# Designing a minibinder against phosphoglycolate phosphatase

A lysine beside a group of tyrosines marks this site on phosphoglycolate phosphatase from Eubacteriales. The site is mostly helical, with a short stretch of loop, and a 93-residue minibinder lies against it. All structures and binding effects here are computed rather than measured, and they may be mistaken.

Target sequence: MYQYILFDVDGTLSDSREGITKSVQYALSKLGVEETDPKRLELYVGPPLIDSFTEIAGLSLEEARQGVIYYREYFSKYGIHQNRMFDGVPRMLEQLKAAGKVLATATCKAEPYLMETLKMFGLTEYFDYICGGSLDESCRTKDQVIAKVLRQMSLSEEEKKKVLMVGDRKHDVEGAAVHGIPCLGLSMGFAPEGELQNAGAIAVVDTLEEVVRFILGQEGCAAEKS

Starting binder: GRRERRERREREIEREMEEVIEQAREEQERGDVRGALEFLAEILEEMTPEEREYALLVFIRNAGELFNFETHALLFSVAFLFLFGIPFESVFQ

Computed backbone of the complex, before any changes:
Amino acid sequence: MYQYILFDVDGTLSDSREGITKSVQYALSKLGVEETDPKRLELYVGPPLIDSFTEIAGLSLEEARQGVIYYREYFSKYGIHQNRMFDGVPRMLEQLKAAGKVLATATCKAEPYLMETLKMFGLTEYFDYICGGSLDESCRTKDQVIAKVLRQMSLSEEEKKKVLMVGDRKHDVEGAAVHGIPCLGLSMGFAPEGELQNAGAIAVVDTLEEVVRFILGQEGCAAEKS
Amino acid sequence: GRRERRERREREIEREMEEVIEQAREEQERGDVRGALEFLAEILEEMTPEEREYALLVFIRNAGELFNFETHALLFSVAFLFLFGIPFESVFQ
């Protein structure tokens, strides 16, 4: 039974499509790259910014670092307010807390933006641990953020077996796998079709209510022999 | 204890950032925010990396509607680049 639940934010708790894609589009434009395809811009929602700029836009590392600066100039003024909490998030978190679960964020989103987003949504007090990426990119990948969460939790090897990552992109699945942690995929976010399954999510669910049912082992988890 | 000391330091940072923001707002109306940028750099130089991140959070929370984008970007960039140890002079060329 899972006891320690790690949540991604963008695409899992927050519909951040507008803020992230507009900030990316601004940053690319400043670098001389015009990107107008919404589907390509949505690929930037979730992964680390540096990796997205190099892998999706084909930028050099130096150009990608400048892109992060441009992105954050725009995001800090406009993008941070261009998001909405997904319907049902507070209810899900309340149900999990009432069941005694320990909740954490594990997001590549930089921690100052993470803290403000949680405050704006009224979600801060649900989380026992709030971890995100660093502004200086020294902690930027999902596996690095999850390592930070695990250090703060100070879990034993036995307790680590009770950790579950919940996320909407392959980076959530892959980052958790570095630590031997399974990932429940949430298809309502921004992943291309099939991405979560191909990355090895232990299950893929479509709604936040299904996330709760999976974690709490309601009717769907009765298959284990007693 | 530690929580009380952290909270006192955070309130000090909030006051300093509020002063920067007020000066920048007045200077934006006059079309030249260099004084506010220099003041921001001076206070950030005295901060630890963790305090600089908190100062940036305070800016993000409080400055969003106060400045045109150009002024916002200059203020943000000074604070952000201090996290990388980049000198204030390099921001302006």

That lysine, target Lys77, hydrogen-bonds to the backbone of binder Gly64 and Phe67, in the loop joining helices 3 and 4. Each mutant is made from the working design, the best so far, and compared with it.

1. What happens on mutating binder Ile60 to Thr and Phe69 to Gln? Ile60, in helix 3, rests on target Tyr113, while Phe69, in helix 4, sits among target Tyr26, Glu73, Tyr74, Lys77 and Tyr78. Computed binding goes down, and the mutant cannot be placed reliably on the target. Both mutations remove nonpolar surface, which probably matters, but their effects cannot be separated.

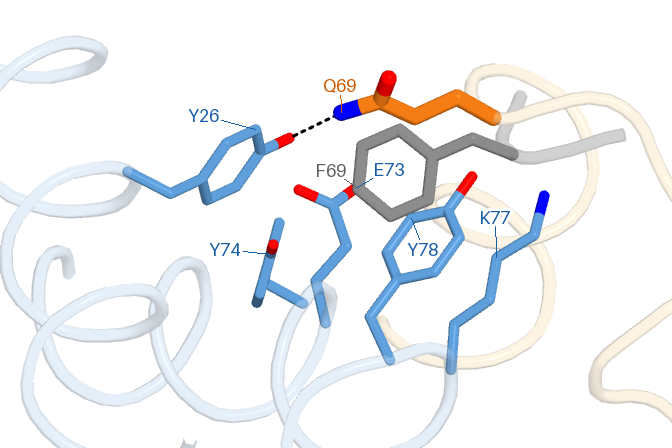
Binder Phe69 to Gln, with the old side chain gray, the new one orange, and target Tyr26, Glu73, Tyr74, Lys77 and Tyr78 blue. Throughout, dashed lines are the polar contacts of just the one model drawn; the description keeps to bonds found in a majority of the models.

2. How does the binder fare with Gly64 to Asn and Phe69 to Trp? The glycine's backbone bonds to target Lys77, and Phe69 lies against the target's tyrosines. This mutant is predicted to bind worse, with no dependable arrangement of the complex. Tryptophan may be too large, or the loop may need glycine's flexibility.

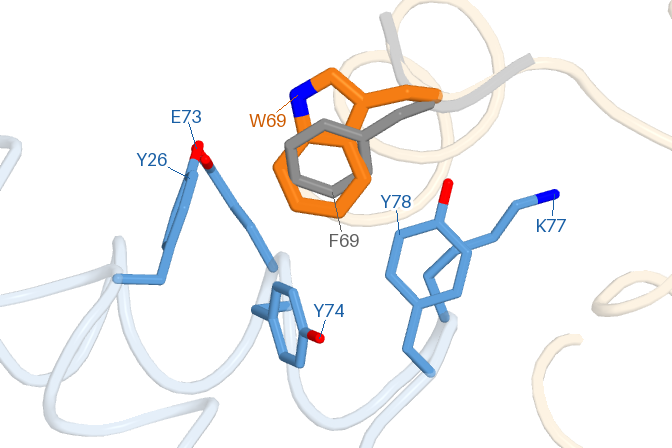
Binder Phe69 to Trp, beside target Tyr26, Tyr74, Lys77 and Tyr78.

3. What follows from Glu53 to Trp and Arg61 to His in binder helix 3? Glu53 only grazes target Pro112 and Leu135, and Arg61 leans on target Glu116, near the similarly charged Lys119. The modelled interface deteriorates, so the starting design stays. The new contacts are uncertain, though added bulk or the loss of a positive charge beside Glu116 could be responsible.

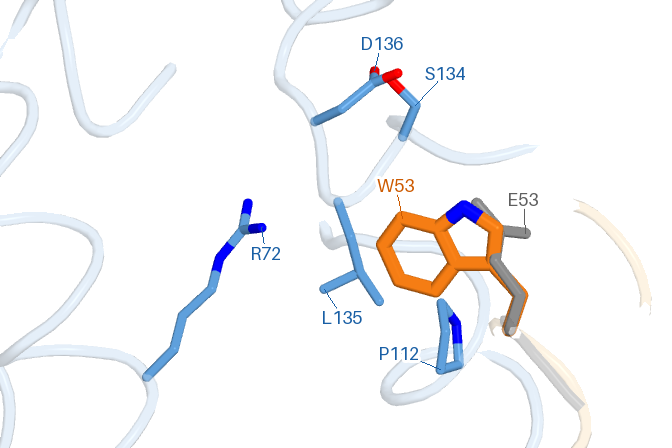
Binder Glu53 to Trp, overlaid on the working design's pose near target Pro112 and Leu135.

4. What does binder Phe76 to Thr do? The helix 4 ring lies across target Arg72, Glu73 and Ser76. Computed binding goes up sharply, and this becomes the working design. Threonine only brushes those residues, while binder Glu53 settles against target Pro112 and Leu135, and binder Leu56 against Pro112. Some helix 4 contacts disappear, including the hydrogen bond from binder His72 to target Ser76. The bulky ring probably suits this polar patch poorly and keeps helix 3 from seating closely.

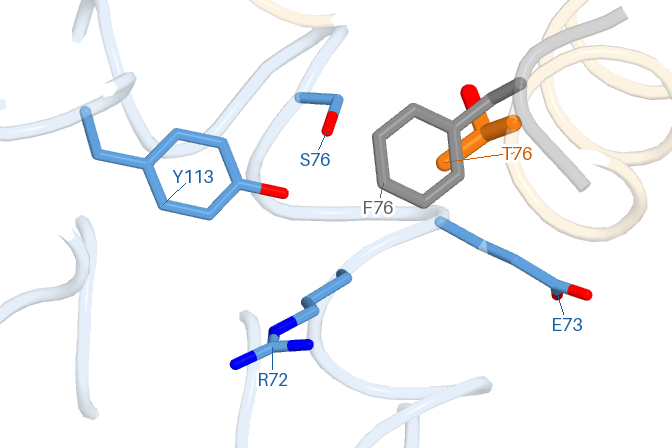
Binder Phe76 to Thr, with target Arg72, Glu73, Ser76 and Tyr113.

5. What is the effect of binder Phe69 to Val? The phenylalanine touches target Tyr26, Tyr74 and Tyr78, as well as Glu73 and Lys77. The mutant is predicted to bind far worse. Valine keeps only the Lys77 contact, which suggests that being nonpolar is insufficient here: the side chain must also reach the tyrosines.

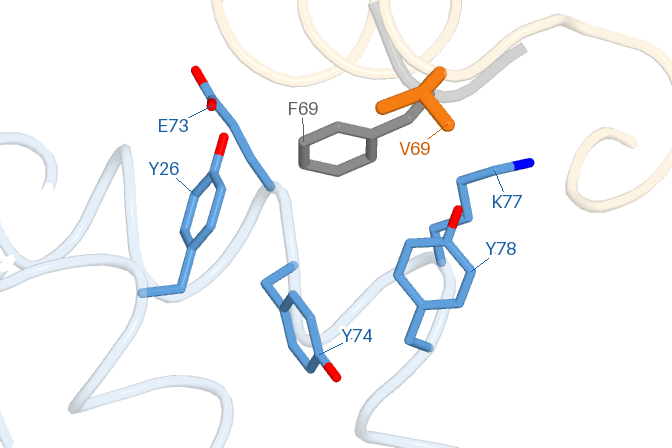
Binder Phe69 to Val, facing target Tyr26, Tyr74, Lys77 and Tyr78.

6. How do binder Leu57 to Val and Phe80 to Asn act together? Leu57 meets target Pro112, Met115 and Glu116, and Phe80, in helix 4, meets target Arg72 and Leu135. The modelled interface improves, and both mutations are kept. Val57 retains Pro112, while Asn80 touches target Ile69 and hydrogen-bonds to Arg72. Binder Ile60 also gains contact with target Pro112 and Leu135, and the bond from binder His72 returns. An amide may partner the arginine better than a ring does, though neither mutation is tested alone.

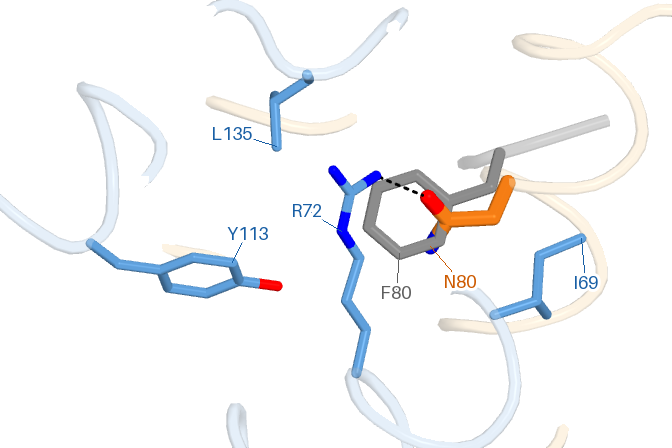
Binder Phe80 to Asn, among target Ile69, Arg72, Tyr113 and Leu135.

7. What comes of His72 to Asp and Phe84 to Val in binder helix 4? His72 bonds to target Ser76 and rests on Lys77. Phe84 contacts target Arg65, Val68, Ile69, Asp136 and Glu137, and its backbone bonds to Arg65. Computed binding goes down steeply, leaving no trustworthy model of the complex. Valine probably cannot fill the ring's space, and aspartate may be too short to replace histidine. Either could explain the loss.

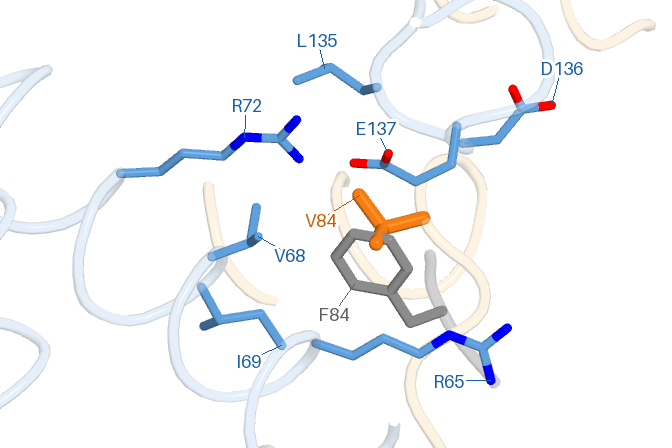
Binder Phe84 to Val, near target Arg65, Val68, Ile69, Asp136 and Glu137.

8. Does binder Phe69 to Asn help or hurt? In the working design, the ring still sits among the target's tyrosines. The modelled interface deteriorates greatly, and the binder's position becomes uncertain. With no other mutation present, the likely cause is that a short polar amide cannot replace broad aromatic packing.

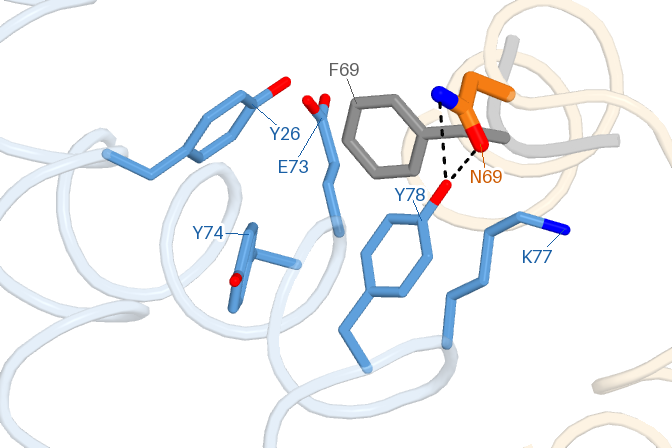
Binder Phe69 to Asn, with target Tyr26, Tyr74, Lys77 and Tyr78.

9. What about binder Phe69 to Glu with His72 to Glu? Both original residues touch target Lys77, with Phe69 also on the tyrosines and His72 bonded to target Ser76. The pair is predicted to bind much worse, and no reliable placement emerges. Any attraction between the acids and the lysine apparently fails to repay the loss of the rings.

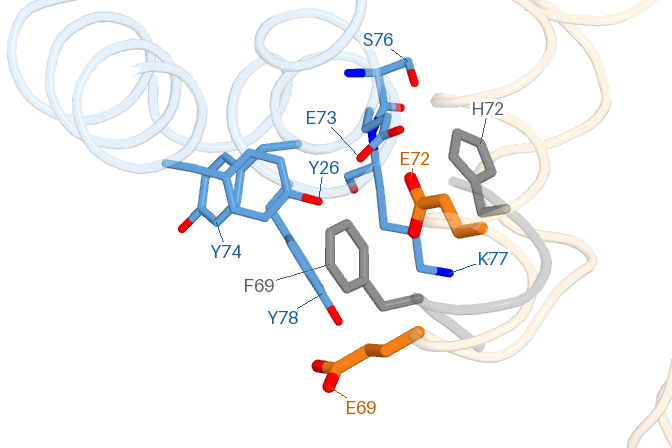
Binder Phe69 to Glu and His72 to Glu, overlaid on the working design's pose near target Tyr74, Ser76, Lys77 and Tyr78.

10. What results from Ser77 to Arg and Leu83 to Ala in binder helix 4? Ser77 hydrogen-bonds to target Glu73, and Leu83 lies on target Leu135 and Asp136. Computed binding goes up, so both mutations join the working design. Arg77 forms a salt bridge with Glu73, and Ala83 keeps the leucine's partners. Binder Glu53 and Leu56 replace Ile60 against target Pro112, and binder His72 loses its hydrogen bond. The charge pair is a plausible source of the gain, but the smaller residue at 83 may contribute.

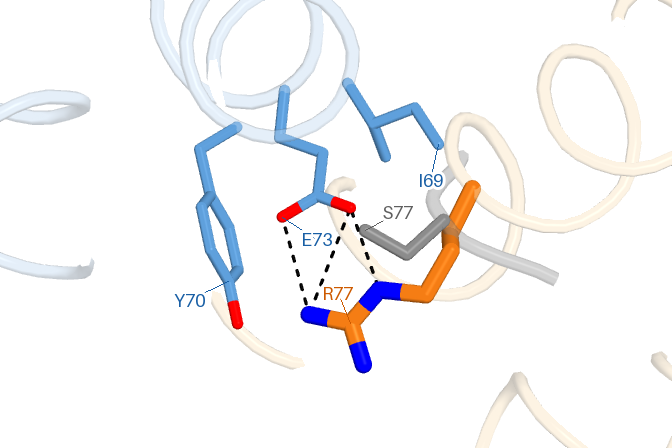
Binder Ser77 to Arg, beside target Ile69, Tyr70 and Glu73.

11. How does binder Leu81 to Arg compare? This helix 4 leucine makes only glancing contact with target Ile69. The mutant is predicted to bind far worse. Arginine merely skims target Gln66 and Ile69, and a few contacts are even gained elsewhere, so the contacts do not explain the result.

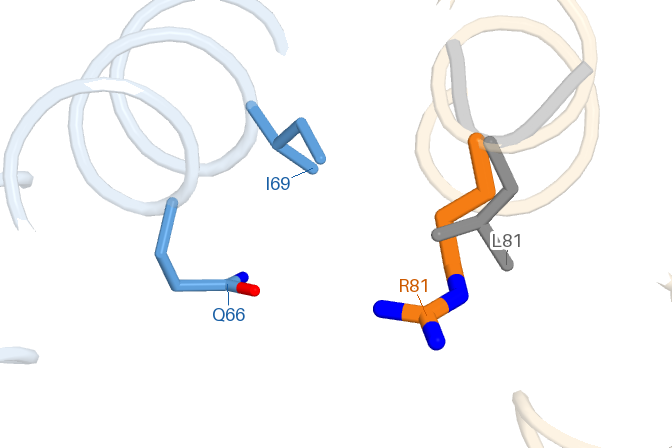
Binder Leu81 to Arg, near target Gln66 and Ile69.

12. What changes with binder Thr76 to Asn and Asn80 to Tyr? Thr76 now rests on target Glu73, and Asn80 bonds to target Arg72. The modelled interface deteriorates severely. Asn76 hydrogen-bonds to target Ser76, while Tyr80 bonds to target Tyr113 and presses on Arg72 and Leu135. The bond to Arg72 is gone, and binder Phe84 leaves target Val68. Renewed bulk along helix 4 may cost more than the new hydrogen bonds return.

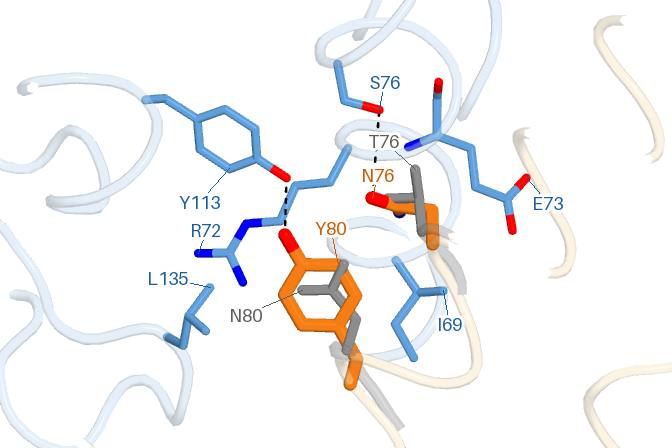
Binder Thr76 to Asn and Asn80 to Tyr, with target Arg72, Glu73, Ser76, Tyr113 and Leu135.

13. Where does binder Val57 to Phe lead? The valine touches target Pro112 and Met115. Computed binding stays about the same, and the working design keeps valine. The ring additionally reaches target Glu116, so this position seems to have room for bulk without rewarding it.

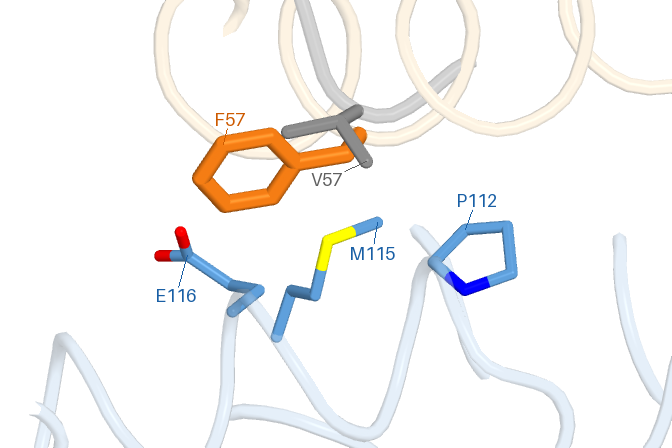
Binder Val57 to Phe, against target Pro112, Met115 and Glu116.

14. What do binder Leu56 to Phe and Phe69 to Asp produce? Leu56, in helix 3, lies on target Pro112 and Leu135, and Phe69 remains among the target's tyrosines. This mutant is predicted to bind worse. Phe56 adds target Tyr113. Asp69 touches target Lys77 and hydrogen-bonds to Tyr78, but gives up Tyr26, Glu73 and Tyr74. That lost packing is the likelier cause, given the other mutants at 69, although Phe56 is not tested separately.

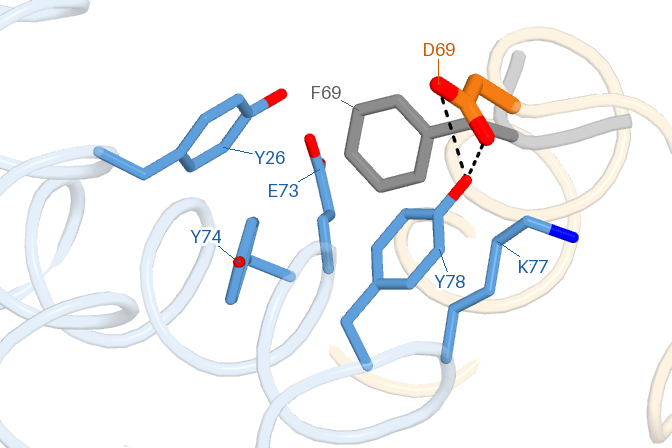
Binder Phe69 to Asp, beside target Tyr26, Tyr74, Lys77 and Tyr78.

15. How does the binder respond to Ala73 to Val and Thr76 to Val? Both helix 4 residues sit against target Glu73. Computed binding goes down, and neither mutation is kept. The valines still touch Glu73, but binder Phe69 loses it, and binder Arg61 and Phe84 part from target Glu116 and Asp136, respectively. Extra bulk at 73 may shift the helix, or threonine's hydroxyl may suit these polar surroundings better than a methyl group.

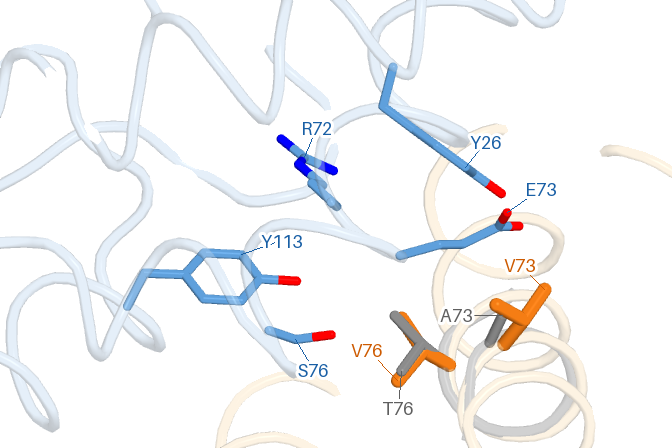
Binder Ala73 to Val and Thr76 to Val, near target Arg72, Glu73 and Ser76.

The best design of the series carries Leu57 to Val, Phe76 to Thr, Ser77 to Arg, Phe80 to Asn and Leu83 to Ala. It is predicted to bind far better than the start, and its interface is modelled with confidence.

Final binder: GRRERRERREREIEREMEEVIEQAREEQERGDVRGALEFLAEILEEMTPEEREYALVVFIRNAGELFNFETHALLTRVANLFAFGIPFESVFQ

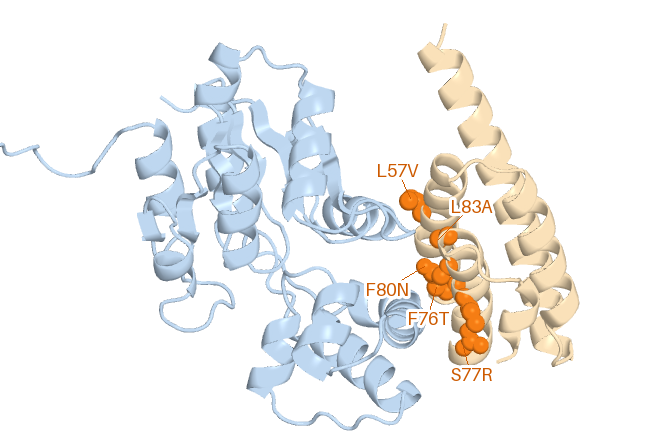
The whole final complex, with the target pale blue, the binder pale orange and the side chains that differ from the start as orange spheres.

The predictions favor a binder whose helix 4 has aromatic contacts at either end and a largely polar face between them. Phenylalanine at binder position 69, against the target's tyrosines, has the strongest support, since every mutant replacing it fares worse. Binder Phe84 spans target Val68, Ile69 and the Asp136 loop, while binder Gly64 and His72 hold target Lys77, though these positions are changed only in paired mutations.

Across target Arg72, Glu73 and Ser76, the predictions favor a small threonine at binder position 76. Paired mutations also support a hydrogen-bonding amide at 80, a positive charge at 77 and alanine at 73. On helix 3, binder Leu56, Val57 and Ile60 provide nonpolar cover for target Pro112, Tyr113 and Leu135, and small side chains appear sufficient at binder positions 57 and 83. The computed results argue against small or polar residues at binder position 69, large rings at 76 and probably 80, and arginine in place of Leu81.